Engineer: The target is a PucR family transcriptional regulator from Actinomycetes, possibly a single domain of it: MTSVRAGEITSHVALLAGVPDDVRRGFAAQVLGPVLDHDARSGTGLLETLEVFLDESGSWNRTAARLHLHVNTVRYRIGRVAELTGRDPSSFTDRVDLYLALRSR

The starting binder is a nanobody: QVQLQESGGGLVQAGGSLRLSCTTSGFTFRLILVSWFRQAPGEEREFVGEIFRFDGSTRYADSVKGRFTISRDNAKNTFYLQMNSLKTEDTAVYYCARPKDGAEYGTSPENYGPWGQGTQVTVSS

This is the structural model for those sequences.
């Protein structure tokens, strides 16, 4: 990847591909590890809920509809993600961090 | 786990006001959501209300709507229950708690915890 020219990096996918693997994986592990550990223990599906929430641009109602859950169950789960990651899902920059961590796995 | 501690209870006359606090003794977390419950003598714990930090949404039991308001202080990681127009029926031990992992939406106290000692509110006529 060391030969990538600046004019070829025009998306977050291309930008992340330029990050050394150990840095990218370390970022993802630090941010999302607690969510992955929680899901492995509980089977609650926090990671899936987060992915849908970000994909729906932070929409509670569209997330709930896609997951076939009550909207307040979505709020409970995303609240738990926020507690586990220290990121506020109502903050755009925190959503960017969460999204990039997901894409860095 | 995060431990929640209630404070601010006391004796107040009917029609009066009181503000309860819910703080964490945890060392690493900002509280993102908190629910308030209450338990009168000989009764089960009853849902009072809750707040979600990230969109500010709240919900309240019908018995307290318009009289109680949940709020938070972002700087102190503290949640408040402002109780106005208190009635003798509001006499109870008040608790704050969070939904258990995997809980579905609802008001049943078995989906919440862990429970602290609570703070006593006594409303005299």

How does it sit on the target?

Analyst: All the structures and outcomes here are computed predictions, with no binding measurements behind them. Numbering runs sequentially along each chain, without an antibody scheme.

The nanobody covers a mostly helical patch. Its L33, E50, F52, R59, P99, G106 and Y112 gather around target Y76. In CDR2, F54 lies against target W60, I78, G79 and P89, while D55 pairs with target R75. CDR1 meets target G79, A82 and E83, and CDR3 forms salt bridges with target R80 and E83.

Engineer: In CDR1, I32 rests against target G79 and A82. What does I32T do?

Analyst: It ranks better and becomes the parent sequence. T32 still covers target G79 and now hydrogen-bonds to target E83. Threonine keeps a branched shape but adds a hydroxyl, which probably suits the neighboring carboxylate. Binder F52 also moves onto target W60 and G79, while binder R53 loses its salt bridge to target D88.

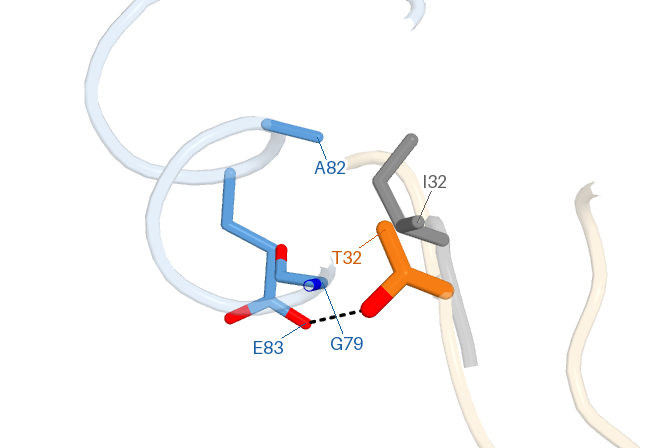
I32T near target G79, A82 and E83, with the old side chain gray, the new one orange and target residues blue. Here and below, any dashes link polar atoms that lie close in one sampled model; only those that persist from model to model count as bonds in the text.

Engineer: Binder F54 now contacts target A82, D88 and P89, P99 touches target Y76, and G102 grazes target T44. What about F54I/P99R/G102T?

Analyst: The predicted effect is positive, and all three join I32T in the parent sequence. I54 fits against target W60, P89 and S90. R99 lies on target Y76 and makes a backbone hydrogen bond with target R80. T102 contacts target Y76, R77 and R80, with a backbone hydrogen bond to that R77. Binder D101 lets go of target H38 and R80. A closer fit of CDR3 along the helix may outweigh that loss, but no single substitution can take the credit.

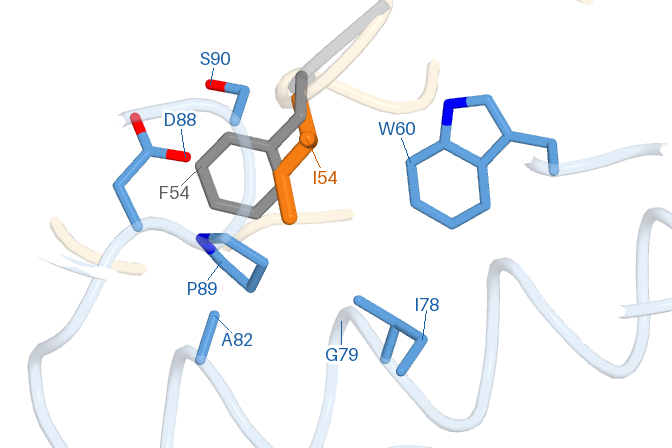
F54I with target W60, A82, D88, P89 and S90.

Engineer: L31 in CDR1 only brushes target E83. How does L31N fare?

Analyst: It ranks far worse, and the mutant cannot be placed reliably on the target. So faint a contact doesn't explain this; the leucine may help shape its own loop.

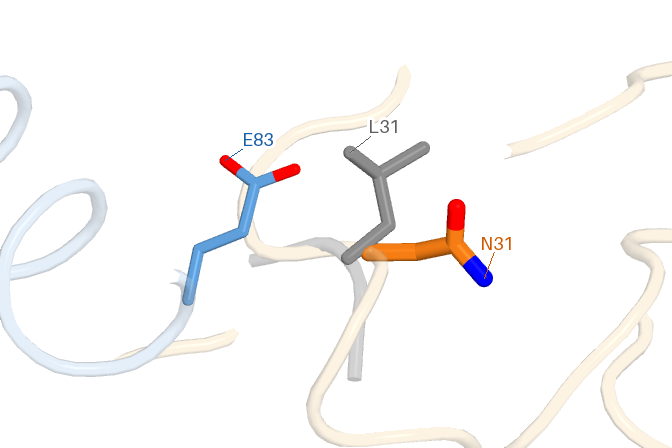
L31N beside target E83.

Engineer: Take T32V/R99P/A103D. T32 hydrogen-bonds to target G79 and E83, R99 contacts target Y76 and R80, and A103 skims target T44, T73 and R77.

Analyst: That mutant is disfavored by the calculation. The nanobody shifts, and although D103 hydrogen-bonds to target H38, S42 and T44, the hydrogen bonds from binder positions 32 and 99 disappear. Binder E50 also leaves target Y76. The new bonds at the edge seem not to repay these central losses.

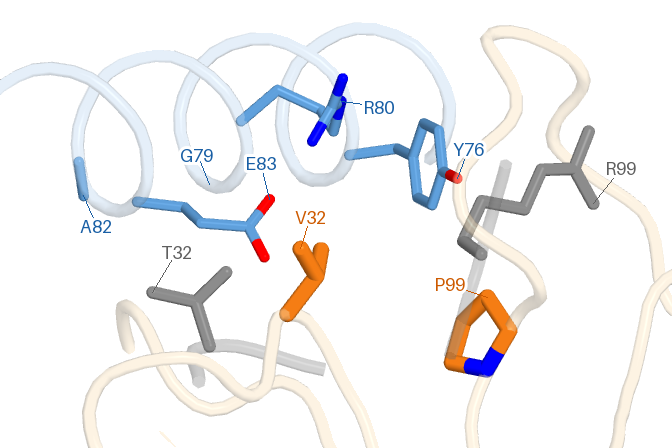
T32V and R99P with target Y76, G79, R80, A82 and E83.

Engineer: E50 in CDR2 touches target Y76 and hydrogen-bonds to it. What happens with E50R?

Analyst: The predicted effect is strongly negative, with no dependable binding arrangement. Glutamate can accept a hydrogen bond from the tyrosine hydroxyl, a role the longer, positive arginine is unlikely to fill.

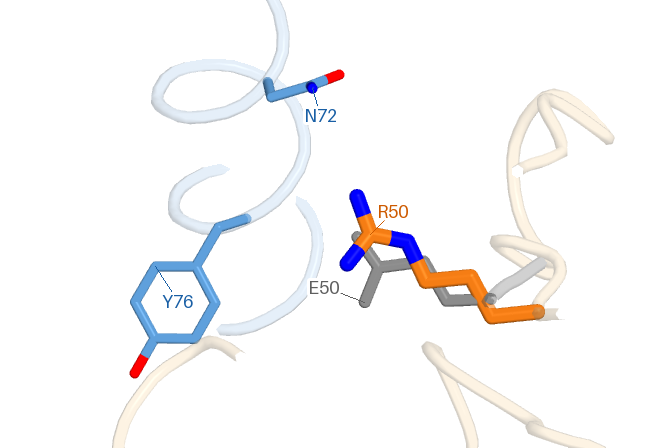
E50R near target N72 and Y76.

Engineer: D101 in CDR3 now makes only a glancing contact with target Y76. And D101I?

Analyst: It ranks far worse, and its placement is uncertain. The contacts offer little explanation, though a branched hydrophobic residue might distort this stretch of loop.

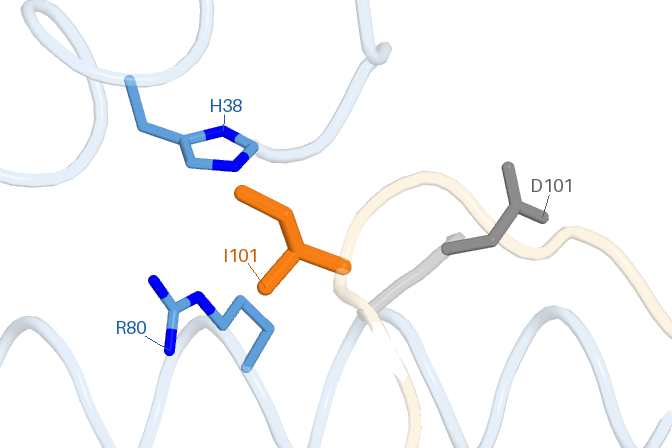
D101I with target H38 and R80.

Engineer: I54 sits on target W60, P89 and S90, S57 hydrogen-bonds to target R75, and T102 meets target Y76, R77 and R80. What of I54P/S57R/T102V?

Analyst: The calculation strongly disfavors it and yields no convincing complex. Proline could strain CDR2, arginine could repel target R75, and valine lacks the threonine hydroxyl. Their effects can't be separated here.

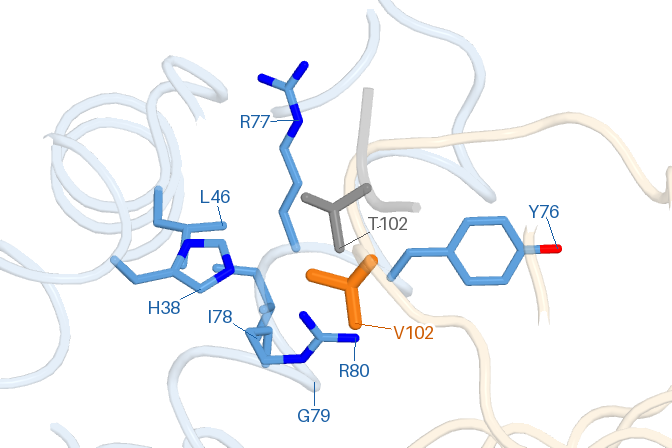
T102V, laid onto the parent's pose, near target Y76, R77 and R80.

Engineer: R30 in CDR1 scarcely reaches target E83. How does R30E compare?

Analyst: It ranks far worse. E30 remains at the fringe, while binder F52 slides from target W60 and G79 toward target N72 and Y76. Repulsion from target E83 is possible, but the direct contact hardly accounts for so large an effect.

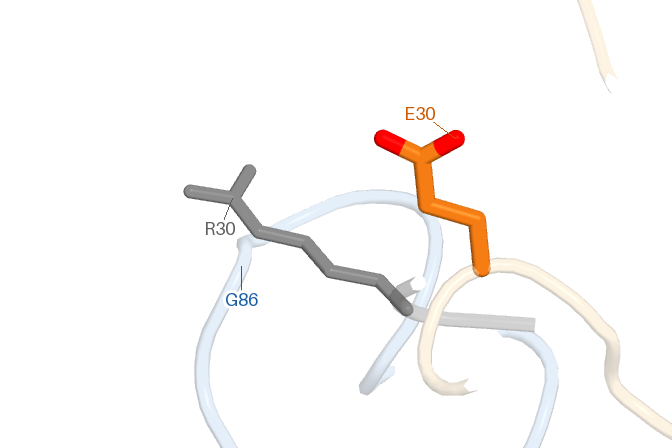
R30E near target G86.

Engineer: F52 in CDR2 nestles against target W60, R75 and G79. What does F52N give?

Analyst: A large negative predicted effect, and no trustworthy pose. Target G79 has no side chain, leaving room for a broad ring against the helix. Small, polar asparagine probably can't fill that space.

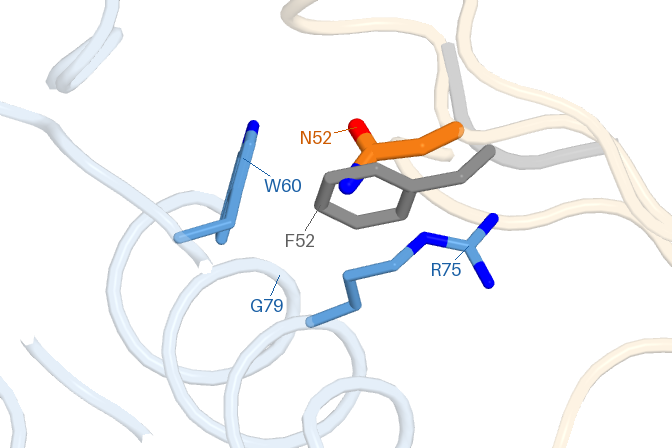
F52N with target W60, R75 and G79.

Engineer: Consider D55S/R59K/D101Q. D55 hydrogen-bonds to target W60 and pairs with target R75. R59 hydrogen-bonds to target Y76, which binder D101 just grazes.

Analyst: This mutant is heavily disfavored, with no clear docking position. Serine can't keep the salt bridge, and lysine may not reproduce arginine's hydrogen bond, but any of the three substitutions could contribute.

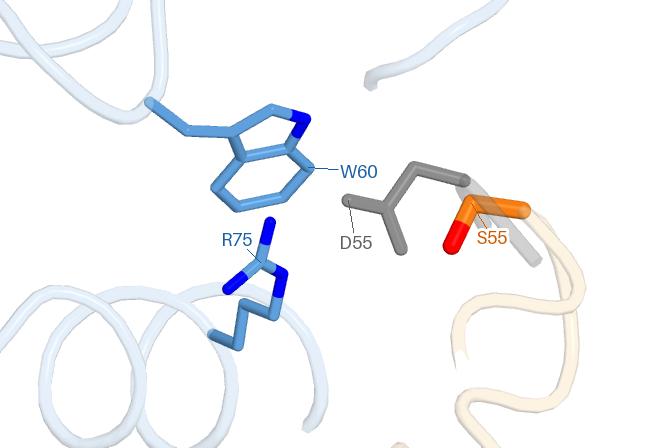
D55S, laid onto the parent's pose, beside target W60 and R75.

Engineer: What about D101N alone, at that same light contact with target Y76?

Analyst: The predicted effect is neutral, so the parent sequence keeps D101. N101 is just as marginal at the interface, and binder Y105 gains a backbone hydrogen bond with target T73. Set beside D101I, this suggests that a small polar side chain matters more here than the charge.

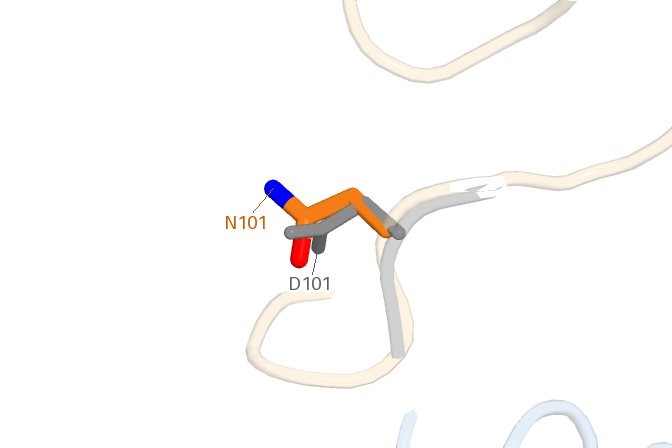
D101N, with no target residue close enough to be drawn.

Engineer: T32V/R99P/E104Y changes the residues touching target G79, E83, Y76 and R80, plus E104, which skims target T73 and Y76. Where does it rank?

Analyst: Far worse. Y104 reaches target L69, and V32 and P99 keep backbone hydrogen bonds with target E83 and R80. However, the threonine hydroxyl is gone, binder E50 leaves target Y76, and binder F52 leaves target W60. Those losses may explain the result, though no one substitution is isolated.

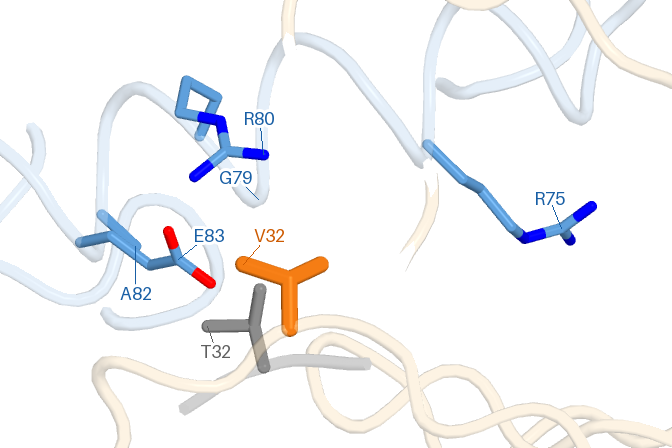
T32V among target R75, G79, R80, A82 and E83.

Engineer: Back to binder R30, at the edge of target E83. What does R30L do?

Analyst: It is strongly disfavored by the calculation. L30 lightly touches target A82, R87 and D88, and binder T32 loses its hydrogen bonds to target G79 and E83. Since acidic and hydrophobic replacements both fare badly, arginine may help position CDR1 indirectly.

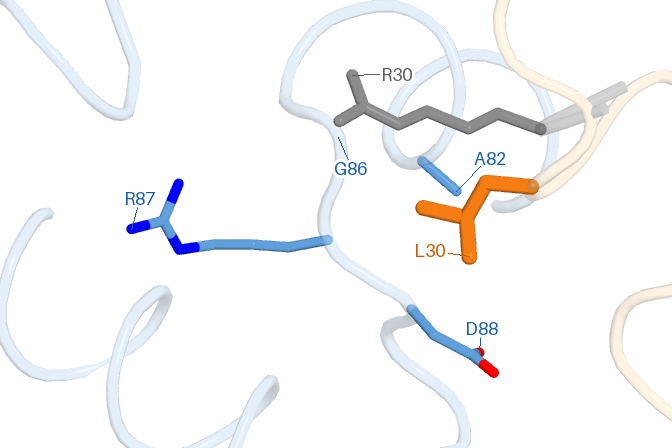
R30L with target A82, G86, R87 and D88.

Engineer: A103 in CDR3 has only slight contact with target T44, T73 and R77. How is A103D on its own?

Analyst: It ranks about the same and isn't carried forward. D103 rests on target T44 and forms a salt bridge with target R77, perhaps gaining only as much as it costs to shed water. This hints that T32V/R99P/A103D suffers mainly from its other substitutions.

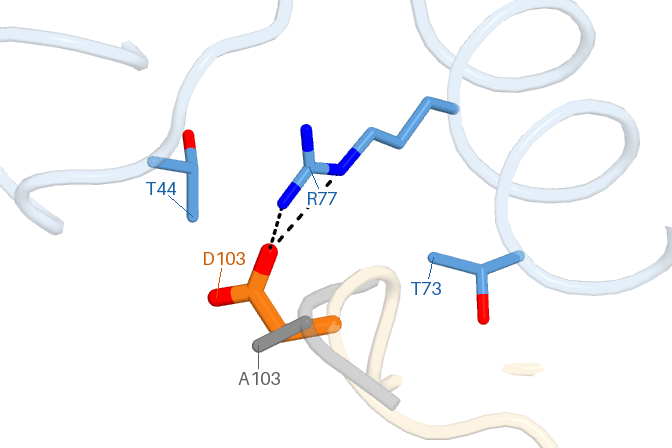
A103D near target T44, T73 and R77.

Engineer: And I54Y/R99L/T102G? I54 contacts target W60, P89 and S90, while R99 and T102 together cover target Y76, R77 and R80.

Analyst: The predicted effect is strongly negative, and the nanobody moves. Y54 lies on target G79, A82 and D88, L99 keeps only target Y76, and G102 makes almost no contact. Binder E50 again loses target Y76. Extra bulk in CDR2 and a looser CDR3 could both contribute.

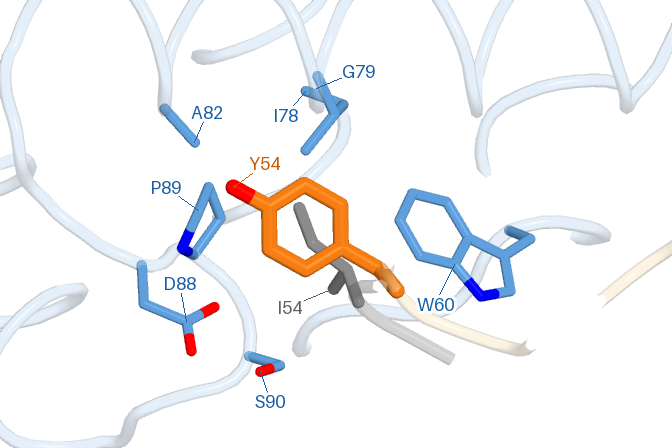
I54Y with target W60, G79, A82, D88, P89 and S90.

Engineer: Y105 in CDR3 leans on target H70. What comes of Y105I?

Analyst: The mutant ranks far worse and has no reliable orientation. Isoleucine is hydrophobic, but it may be a poor substitute for a flat ring against histidine.

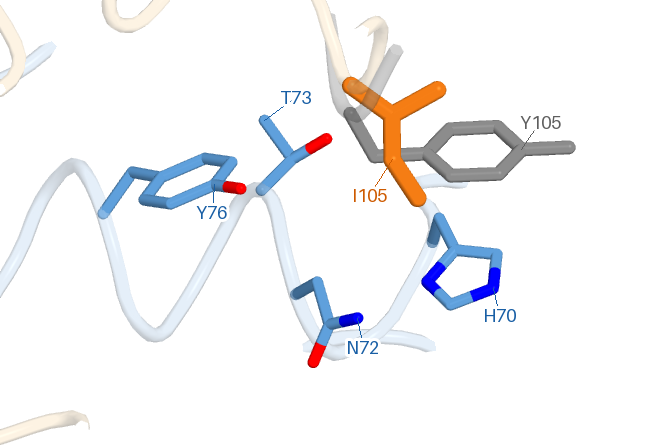
Y105I near target H70, N72, T73 and Y76.

Engineer: R99 lies along target Y76 and has a backbone hydrogen bond with target R80. What about R99S?

Analyst: The calculation disfavors it by a wide margin. S99 keeps the backbone bond but loses target Y76, and binder T102 comes away from target Y76 and R77. The long arginine side chain probably both covers the tyrosine and supports the loop.

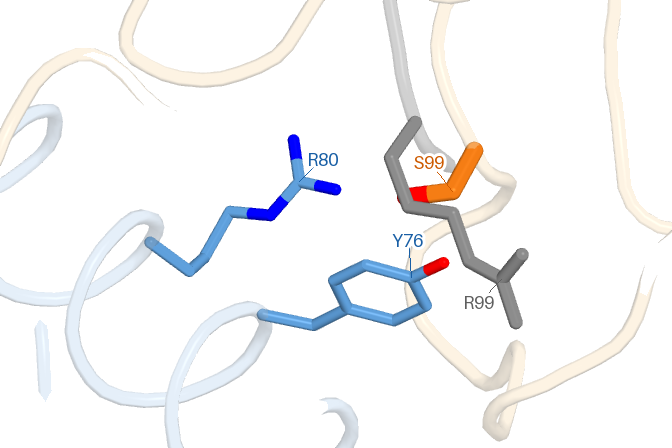
R99S beside target Y76 and R80.

Engineer: How does Y105Q do, replacing the ring that meets target H70?

Analyst: Its predicted effect is large and negative. Q105 hardly reaches target H70, and binder K100 and T102 lose contacts with target R80. With both isoleucine and glutamine disfavored, the aromatic ring looks like the useful feature.

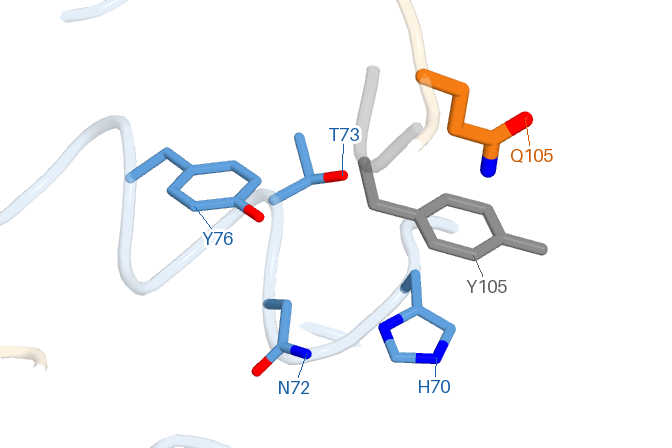
Y105Q with target H70, N72, T73 and Y76.

Engineer: R99D reverses the charge of the residue touching target Y76 and R80. What is the result?

Analyst: It ranks worse. D99 hydrogen-bonds to target Y76 and forms a salt bridge with target R80, but binder E50 loses target Y76 and binder F52 loses target W60. The attractive local pairing seems to come at the expense of the wider fit.

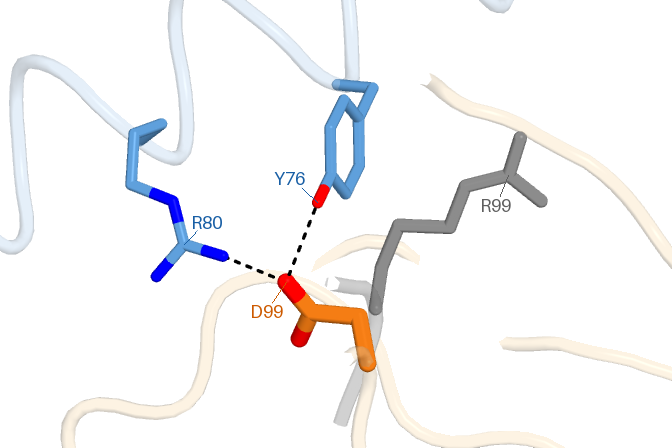
R99D near target Y76 and R80.

Engineer: Which design comes out best overall?

Analyst: I32T/F54I/P99R/G102T ranks far better than the start, with moderate confidence in its predicted interface. Its sequence is: QVQLQESGGGLVQAGGSLRLSCTTSGFTFRLTLVSWFRQAPGEEREFVGEIFRIDGSTRYADSVKGRFTISRDNAKNTFYLQMNSLKTEDTAVYYCARRKDTAEYGTSPENYGPWGQGTQVTVSS

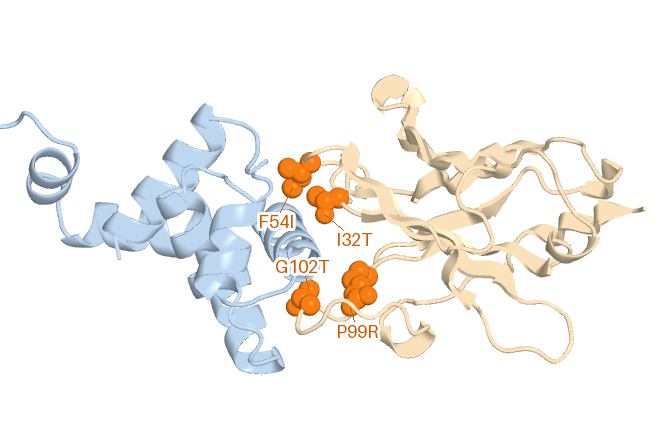
The final complex, with the target pale blue, the binder pale orange and the side chains of I32T/F54I/P99R/G102T as orange spheres.

Engineer: What does this target want from a binder?

Analyst: The predictions favor enclosing target Y76, with hydrogen bonds from binder E50 and R59 and packing from binder L33, R99 and T102. They favor a small hydroxyl-bearing residue at binder position 32, facing target G79 and E83, and aromatic rings at 52, against target W60, R75 and G79, and at 105, against target H70. Binder D55 and S57 supply polar partners for target R75. The gain from binder I54, R99 and T102 belongs to the set, although single substitutions support the long arginine at 99.

The predictions also favor keeping binder R30 and L31, and a small polar residue at 101, despite their sparse contacts. They argue against arginine at 50, against removing either ring, and against new contacts that come with pulling binder E50 off target Y76 or binder F52 off target W60.